# Variants of a nanobody against a PolB-like exonuclease domain protein

The target is a predicted 3'-5' exonuclease PolB-like domain-containing protein from a Deltaproteobacteria bacterium.

Target sequence, possibly a single domain: MKIFFFDIETVPTEQSLRDSGVIGAQILLDEAEIIKKLSLSAATARILCLGYAIEPQPDSPVEILQGEETEIIRSFWKLAADCHLFVGHNILDFDLRFIYQRSIIHQIKPSREIPFTRFRNNPIYDTMHEWSKWGREHASLDLLARALGIPSPKEGLDGSKVYPYYCAGKLPDICDYCKRDVETVRQVYRRLTFAKQSSQSLIV

Starting nanobody, numbered sequentially and not by an antibody scheme: QLQLVESGGGLVQAGGSMRLSCAASRNSEVFMAGWHRQAPGKQRELVAKIIGRNADYADSVKGRFTISRDNTKNTVYLQMNSLKVEDTAVYYCAAESVETLRLYWGQGTQVTVSS

Co-folded model of the target and the binder:
């Protein structure tokens, strides 16, 4: 059973920054709030980087895809082609949906069909929904990790700060946060499924 | 809290040049910065704005003023060339912090262009 753990970071497209006036307007706007809203939609934002790990290789390292969005998307579909389960936090409502939408925009055909079925955990296992048992209260990945005693970054990178970090020349930091979130999701998944942790957790 | 410190203002003859600097406090980083000016009896107006690698200018200064930034020094510059008496104003630096996503203002620096 091949399991694909992943997370994305998004930034507004150049065109959406111009259309909103963040770039080009001769007045001061609430740029941070505009950027936040633009980053949430595949119609106005793009994938900046994608972190992933694929099992069953125990403790496989988290990898990062970055650079041209079309190459990120093509690599995602190549990796996804023979995976059985897709795992992430809020990926049903954001990350996986975003990838599909950007694939459509770039006319990149998905390598396979992944049904977006609510109230199911296969082939999409969304740790946010599995924790809540599909209830209305949703925990952030950081809150959930803390509740489970899983080490996570003290402060995750809020999606609203991704483009500001990018503008400040901090792309390596963004990629590092993305990779850390993938590892956190992997540990959360193991706890939610009562799976065996790494082989190290068996040593008393 | 982000602190912005402007420098470089003063008196200059028409046709001259001047460079303004805006240094952000050492433990704060900015993602957007700009310069505004306020002449006596007038409203504050945007002069120049920079976000990432993109710079925007008021029509009145295009081709004469250049905004730039040095991320290693956390500093934003306004190079003002071919200065006119109409450019006389208090110049304010503004910036949005990466950490807080809020807009902060400097205290202002006087630029006086004499004929």
């Amino acid at each position: 059973m091949k399991i694909f753990f992943f997370d994305i970071e998004t930034v507004p497209t150049e065109q959406s920054l111009r259309d909103s006036g963040v770039i080009g307007a001769q007045i001061l706007l609430d740029e941070a709030e505009i950027i936040k809203k633009l980053s949430l939609s595949a119609a106005t934002a793009r994938i900046l980087c994608l972190g992933y790990a694929i099992e069953p290789q125990p403790d496989s390292p988290v990898e990062i895809l970055q650079g041209e969005e079309t190459e990120i998307i093509r690599s995602f579909w190549k990796l996804a082609a023979d995976c059985h389960l897709f795992v992430g936090h809020n990926i049903l409502d954001f990350d996986l949906r975003f990838i599909y939408q950007r694939s459509i925009i770039h006319q990149i055909k998905p390598s396979r069909e992944i049904p977006f079925t609510r109230f199911r955990n296969n082939p999409i296992y969304d740790t946010m929904h599995e924790w809540s048992k599909w209830g209305r209260e949703h925990a952030s990945l950081d809150l959930l990790a803390r509740a489970l005693g899983i080490p996570s970054p003290k402060e995750g990178l809020d999606g609203s700060k991704v483009y500001p970090y990018y503008c400040a020349g901090k792309l390596p930091d963004i990629c590092d946060y993305c990779k850390r979130d993938v590892e956190t999701v992997r540990q959360v998944y193991r706890r939610l499924t009562f799976a065996k942790q790494s082989s190290q957790s068996l040593i008393v | 809290q982000l602190q912005l410190v402007e420098s470089g203002g003063g008196l200059v003859q028409a046709g001259g040049s001047m460079r303004l600097s805006c240094a952000a406090s050492r433990n704060s980083e900015v993602f957007m910065a700009g310069w505004h000016r306020q002449a006596p009896g007038k409203q504050r107006e945007l002069v120049a704005k920079i976000i990432g690698r993109n710079a925007d200018y008021a029509d009145s200064v295009k081709g004469r003023f250049t905004i730039s930034r040095d991320n290693t020094k956390n500093t934003v510059y306004l190079q003002m060339n071919s200065l006119k008496v109409e450019d006389t104003a208090v110049y304010y630096c503004a910036a949005e912090s990466v950490e807080t996503l809020r807009l902060y203002w400097g205290q202002g620096t006087q630029v006086t262009v004499s004929s």

All structures and binding effects described here are computed predictions, not experimental measurements.

(1) The starting nanobody is the first template, the best design so far on which each mutation is made. V98A shortens a CDR3 valine that rests on target Pro164 and Tyr165. If the binder undergoes this mutation, its complex with the target is predicted to form more readily. Ala98 keeps both contacts, while binder Phe31 reaches target Cys167 and binder Glu99 gains a hydrogen bond to target Tyr165. The smaller side chain probably lets the loop settle against this helix. V98A is carried forward.

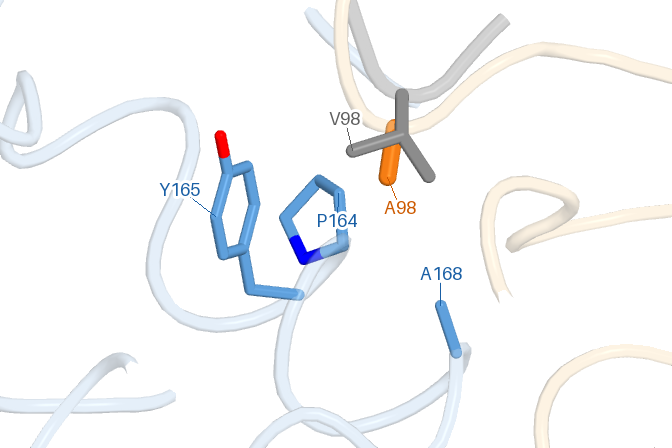
V98A beside target Pro164, Tyr165 and Ala168, with the old side chain in gray, the new one in orange and target residues in blue. The close-ups each come from a single predicted structure, whose polar contacts are dashed; some don't hold up in repeat predictions, and the text doesn't count them.

(2) K49H replaces a CDR2 lysine that hydrogen-bonds to the backbone of target Val22 and Ile27 and forms a salt bridge with target Glu31. In this variant, predicted recognition of the target is far poorer than in the template. No reliable binding pose emerges. Histidine is shorter and mostly neutral, so it probably cannot link the target's loop to the nearby carboxylate.

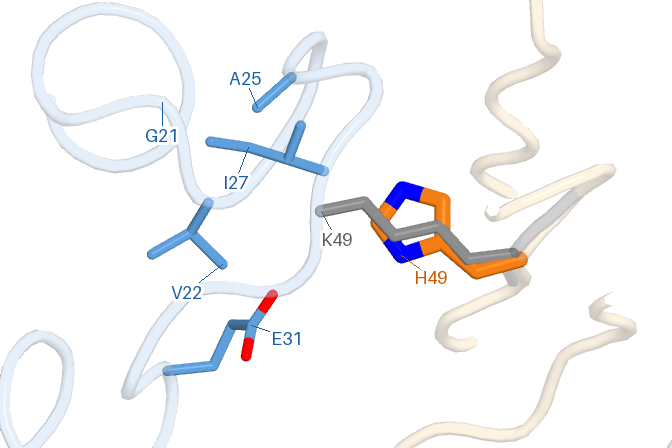
K49H laid onto the template's pose, near target Val22, Ile27 and Glu31.

(3) L101V trims a CDR3 leucine lying against target Ala32, Lys161 and Pro164. Carrying this mutation, the modelled complex appears much less stable than that of the template. Val101 retains only the Ala32 contact, although binder Ile51 now meets target Tyr163. The length of leucine seems necessary to span two helical stretches of the target.

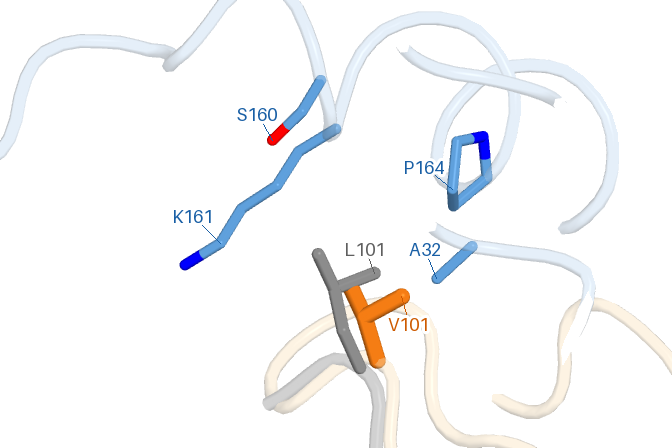
L101V with target Ala32, Ser160, Lys161 and Pro164.

(4) E99F changes a CDR3 glutamate that hydrogen-bonds to target Tyr165 and, through its own backbone, to target Lys161. With this change, the complex is expected to form far less readily than with the template. The binder can no longer be placed with confidence. A phenyl ring cannot replace the carboxylate as a hydrogen-bond partner, and its bulk may also disturb the backbone contact.

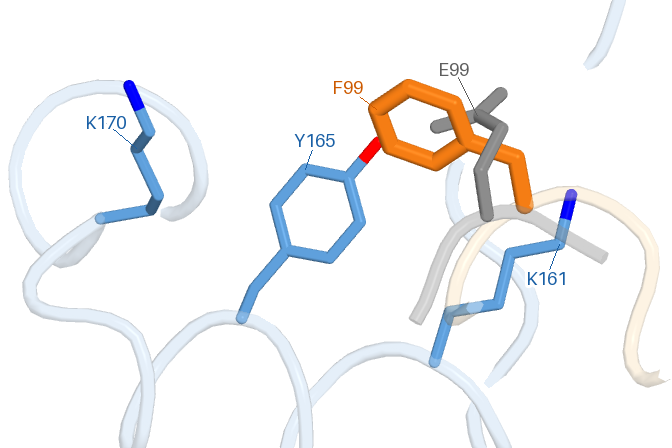
E99F with target Lys161, Tyr165 and Lys170.

(5) F31I puts a branched aliphatic side chain in place of a CDR1 ring that contacts target Ile35, Pro164 and Cys167. In the F31I variant, computed recognition falls far below that of the template, and the binding geometry is uncertain. Since isoleucine is also hydrophobic, this patch probably depends on the shape or reach of the ring.

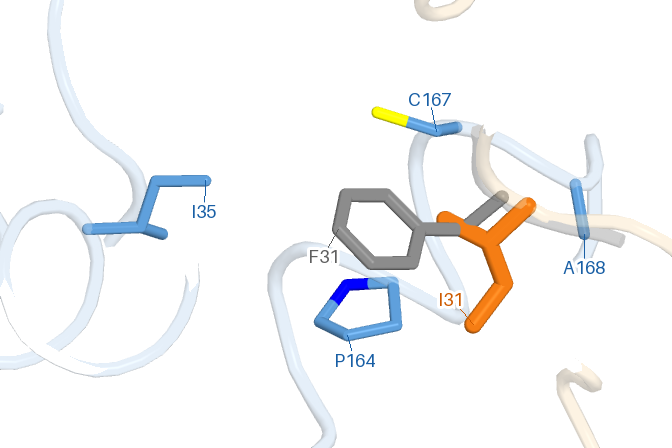
F31I with target Ile35, Pro164, Cys167 and Ala168.

(6) G52P alters a CDR2 glycine that only grazes target Cys167. With proline here, the predicted complex appears less stable than the template's. Pro52 does make fuller contact with Cys167, so the contacts alone do not explain the loss. Proline restricts the backbone and may exclude a loop conformation that glycine allows.

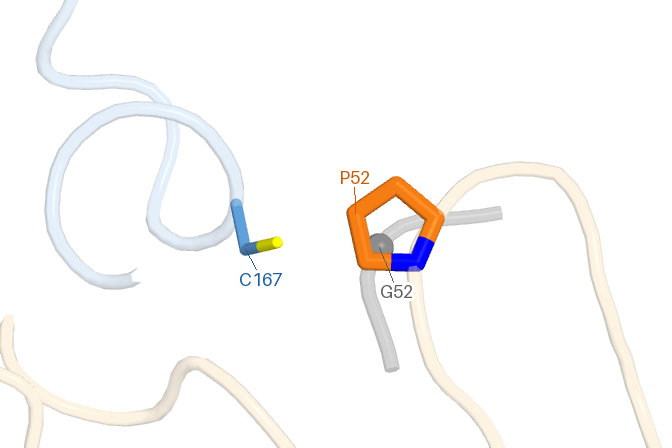
G52P beside target Cys167.

(7) F31V places a small branched residue at the CDR1 position where phenylalanine meets target Ile35, Pro164 and Cys167. If the binder takes this mutation, the complex is predicted to form much less readily than with the template. There is no dependable pose from which to read new contacts. Valine is probably too short to cover a patch shared between two target helices.

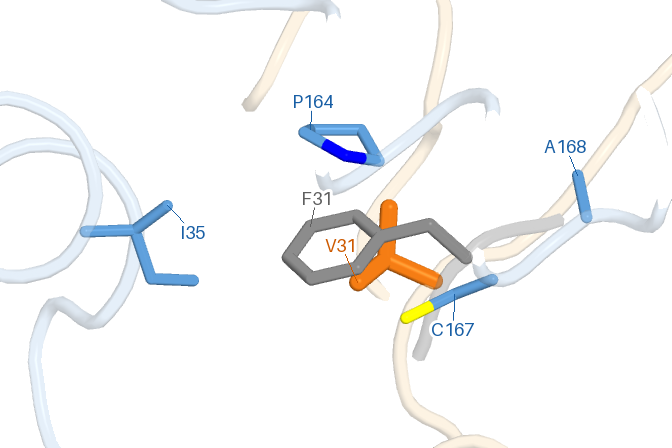
F31V with target Ile35, Pro164, Cys167 and Ala168.

(8) A98F adds a ring to the CDR3 alanine seated on target Pro164 and Tyr165. In this variant, modelled recognition is far poorer than in the template. Phe98 keeps both partners and extends to target Ala168 and Lys170, but binder framework residues Leu46 and Asp59 lose their contacts with target Gln26. The ring may act as a wedge, gaining local contact while shifting the rest of the nanobody.

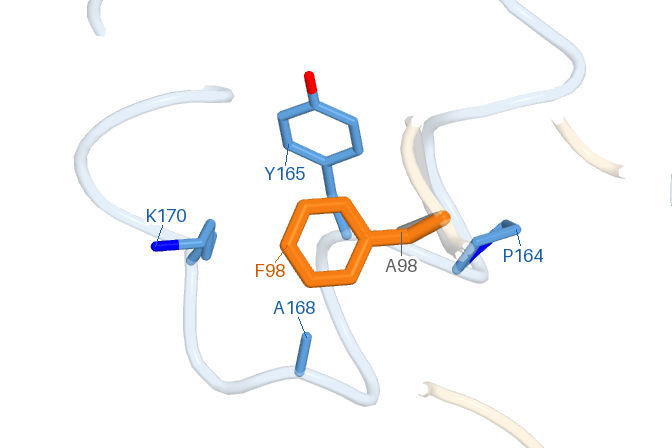
A98F with target Pro164, Tyr165, Ala168 and Lys170.

(9) V30I lengthens a CDR1 valine in marginal contact with target Cys167 and Ala168. Carrying V30I, the computed complex appears less stable than that of the template. Ile30 brushes the same two residues just as lightly, and the contacts offer no explanation for the decline.

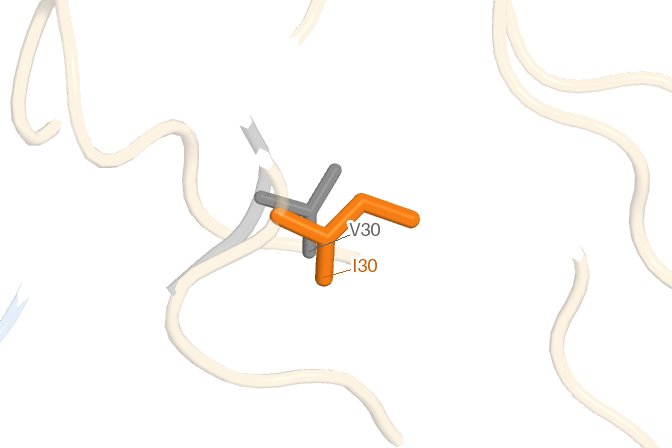
V30I, with no target residue close enough to be drawn.

(10) F31L substitutes leucine for the CDR1 phenylalanine that lies on target Ile35, Pro164 and Cys167. With this mutation, the complex is expected to form far less readily than with the template, and no trustworthy pose is found. Leucine lacks the beta branch of isoleucine and valine yet fares similarly, which points to loss of the broad aromatic face as the shared cause.

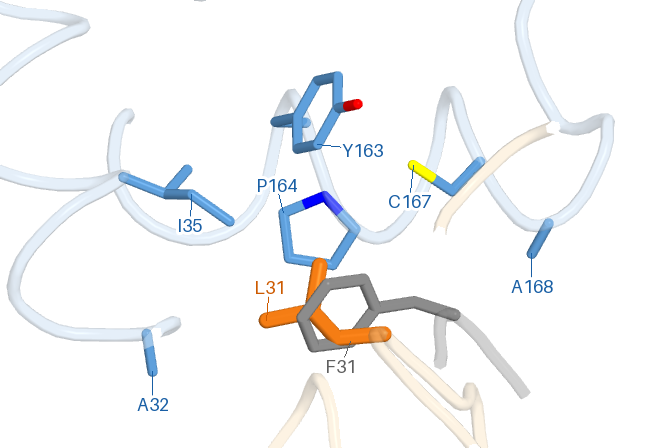
F31L among target Ala32, Ile35, Tyr163, Pro164 and Cys167.

(11) K49Y brings an aromatic residue to CDR2, where lysine engages target Glu31 and the backbone of target Val22 and Ile27. Predicted recognition by this variant is much poorer than by the template, and its position on the target is unresolved. Tyrosine can donate a hydrogen bond, but a rigid, neutral phenol is unlikely to serve several acceptors as an ammonium group does.

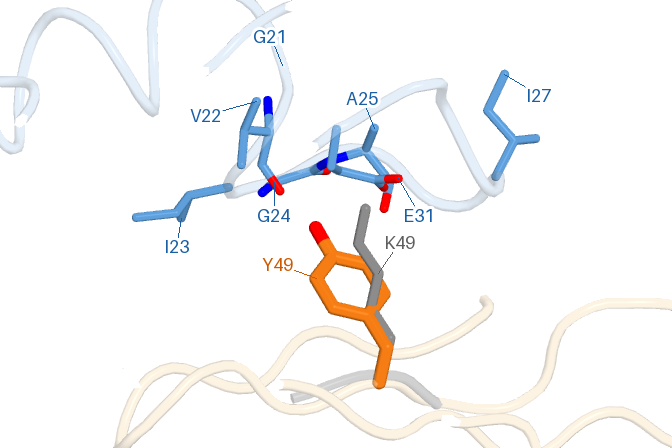
K49Y laid onto the template's pose, near target Val22, Gly24, Ile27 and Glu31.

(12) E96V removes a CDR3 carboxylate that sits near the like charge of target Glu31. Carrying this mutation, the modelled complex appears about as stable as the template's. Val96 makes no lasting target contact. Binder Ser28 and Ile51 gain contacts with target Lys170 and Tyr163, respectively, and binder Asn54 hydrogen-bonds to target Arg18. However, binder Leu46 parts from target Ile27, and binder Asp59 from target Gln26. These losses may offset the gains and any relief of repulsion. The template keeps Glu96.

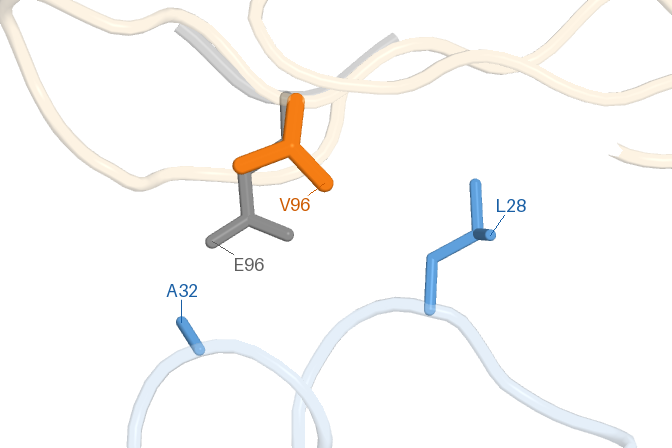
E96V with target Leu28 and Ala32.

(13) K49R exchanges one positive residue for another at the CDR2 site that bonds to target Glu31 and the backbone of target Val22 and Ile27. If the binder undergoes K49R, the complex is predicted to form less readily than with the template. Arg49 hydrogen-bonds to the backbone of target Val22 and Ala25 but makes no salt bridge. Binder Leu46 also loses target Ile27, and binder Asp59 loses target Gln26. Charge alone seems insufficient, as the larger guanidinium group sits differently against the loop.

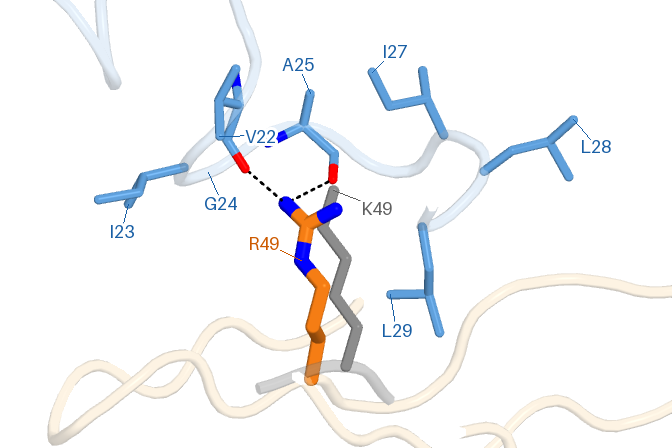
K49R with target Val22, Ala25, Ile27 and neighboring loop residues.

(14) A98W places the largest side chain at the CDR3 position where alanine touches target Pro164 and Tyr165. In the A98W variant, computed recognition is far poorer than in the template, with no well-defined pose. Together with the valine and phenylalanine results, this suggests that there is little room between this loop and the target helix.

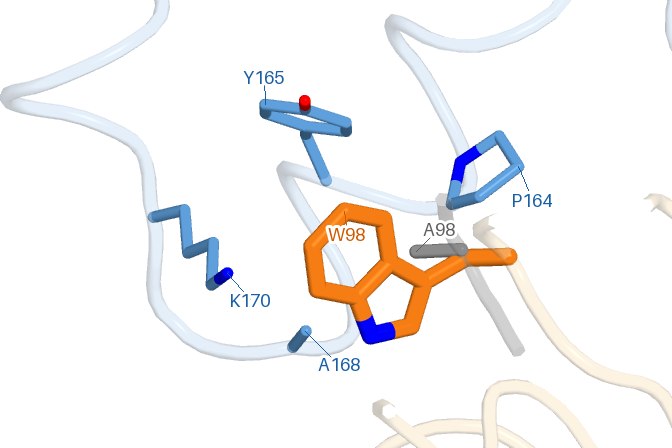
A98W with target Pro164, Tyr165, Ala168 and Lys170.

(15) L103R introduces a charge in place of a CDR3 leucine that leans on target Leu28. Carrying L103R, the predicted complex appears more stable than that of the template. Arg103 preserves that contact and adds a hydrogen bond to the backbone of target Leu29 and a salt bridge with target Glu31. Its aliphatic stem apparently does the work of leucine while its tip reaches polar partners. L103R joins V98A in the template.

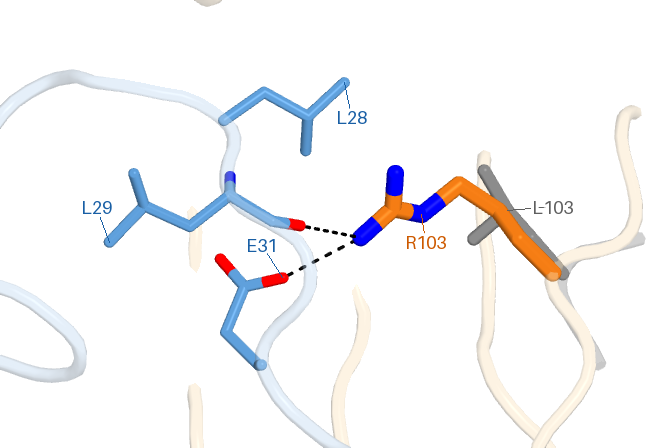
L103R with target Leu28, Leu29 and Glu31.

(16) F31W enlarges the CDR1 ring, which in the current template contacts target Pro164 and Cys167. With this mutation, the complex is expected to form more readily. Trp31 holds both contacts and also covers target Glu31, Ala32, Ile35 and Tyr163. Elsewhere, binder Asp56 gains contact with target Ala25, while binder Asp59 gives up its hydrogen bonding to target Gln26. The indole probably fills the space between the helices more completely, in keeping with the poor predictions for smaller aliphatic residues. F31W is carried forward.

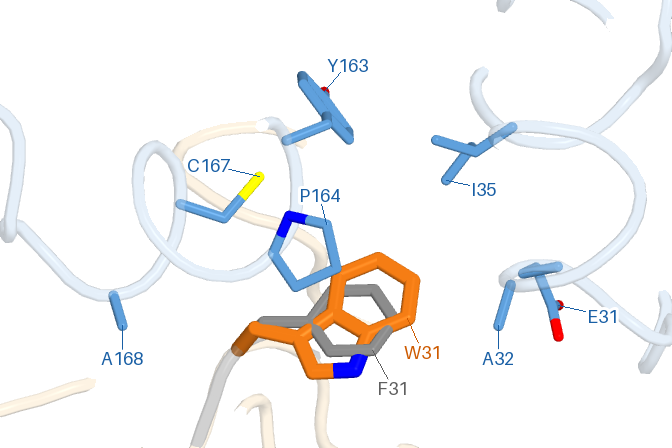
F31W among target Glu31, Ala32, Ile35, Tyr163, Pro164 and Cys167.

(17) E29P replaces a CDR1 glutamate that skims target Ala168 and Lys170. In this variant, predicted recognition is intact, about level with the template. Pro29 rests against Lys170, and binder Asp56 loses its contact with target Ala25. The glutamate seems to contribute little at this edge of the interface. The template is unchanged.

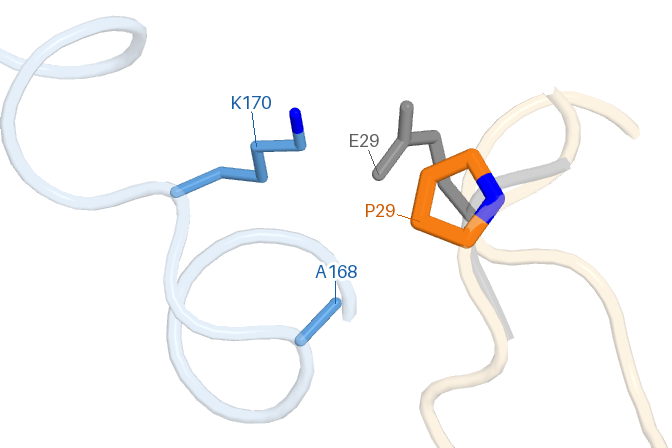
E29P with target Ala168 and Lys170.

(18) K49V puts a short nonpolar residue in place of the CDR2 lysine bonded to target Glu31 and the backbone of target Val22 and Ile27. Carrying K49V, the modelled complex appears far less stable than the template's. Val49 has no persistent partner on the target. Binder Ile51 picks up target Tyr163, but binder Trp31, Leu46 and Arg103 lose their respective contacts with target Ala32, Gln26 and Leu29. Such scattered losses suggest that the lysine helps hold the whole interface in register.

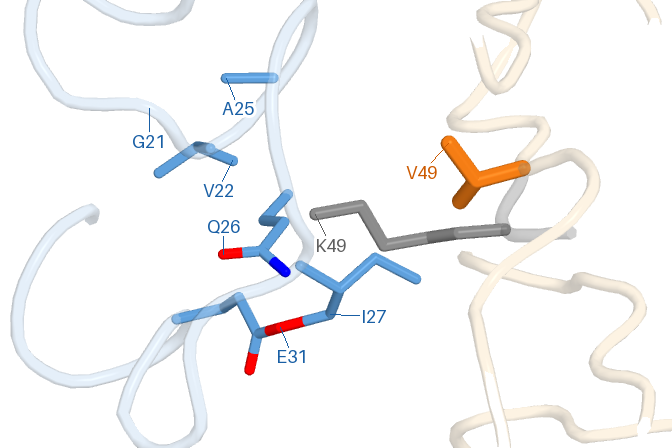
K49V with target Val22, Gln26, Ile27 and Glu31.

The best of the series is design 16, which combines V98A, L103R and F31W. It is predicted to bind far better than the starting nanobody, and its interface is modelled with confidence.

Final sequence: QLQLVESGGGLVQAGGSMRLSCAASRNSEVWMAGWHRQAPGKQRELVAKIIGRNADYADSVKGRFTISRDNTKNTVYLQMNSLKVEDTAVYYCAAESAETLRRYWGQGTQVTVSS

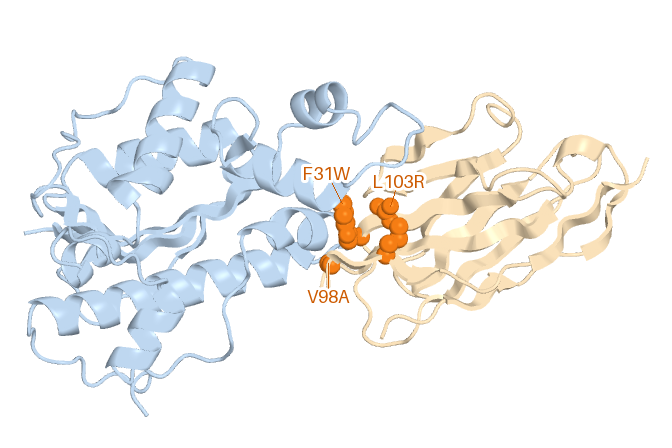
The whole final complex, with the target in pale blue, the binder in pale orange and the side chains from F31W, V98A and L103R as orange spheres.

The predictions favor a binder that engages both the target's loop from Val22 to Leu29 and the helical surface around target Ile35 and Pro164. At the loop, they favor lysine at binder position 49, joining the target backbone to target Glu31, and arginine at position 103, reaching the same glutamate while lying on target Leu28. Binder Leu46, Ile51, Asn54 and Asp56 also line this loop, although no design varies them.

On the helices, the predictions favor a broad aromatic residue at binder position 31, with tryptophan ahead of phenylalanine, and a small one, alanine, at position 98. Binder Glu99 supplies hydrogen bonds and Leu101 supplies nonpolar reach, though each is compared with only one alternative. Binder positions 29 and 96 tolerate the mutations tried without benefiting from them.

The predictions argue against replacing binder Lys49, even with arginine, and against aliphatic residues at 31, bulky rings at 98, phenylalanine at 99 and valine at 101. Proline at 52 and isoleucine at 30 are less costly but still unfavorable. Added bulk is favored only where the target appears to have room for it and the main contacts elsewhere can stay in place.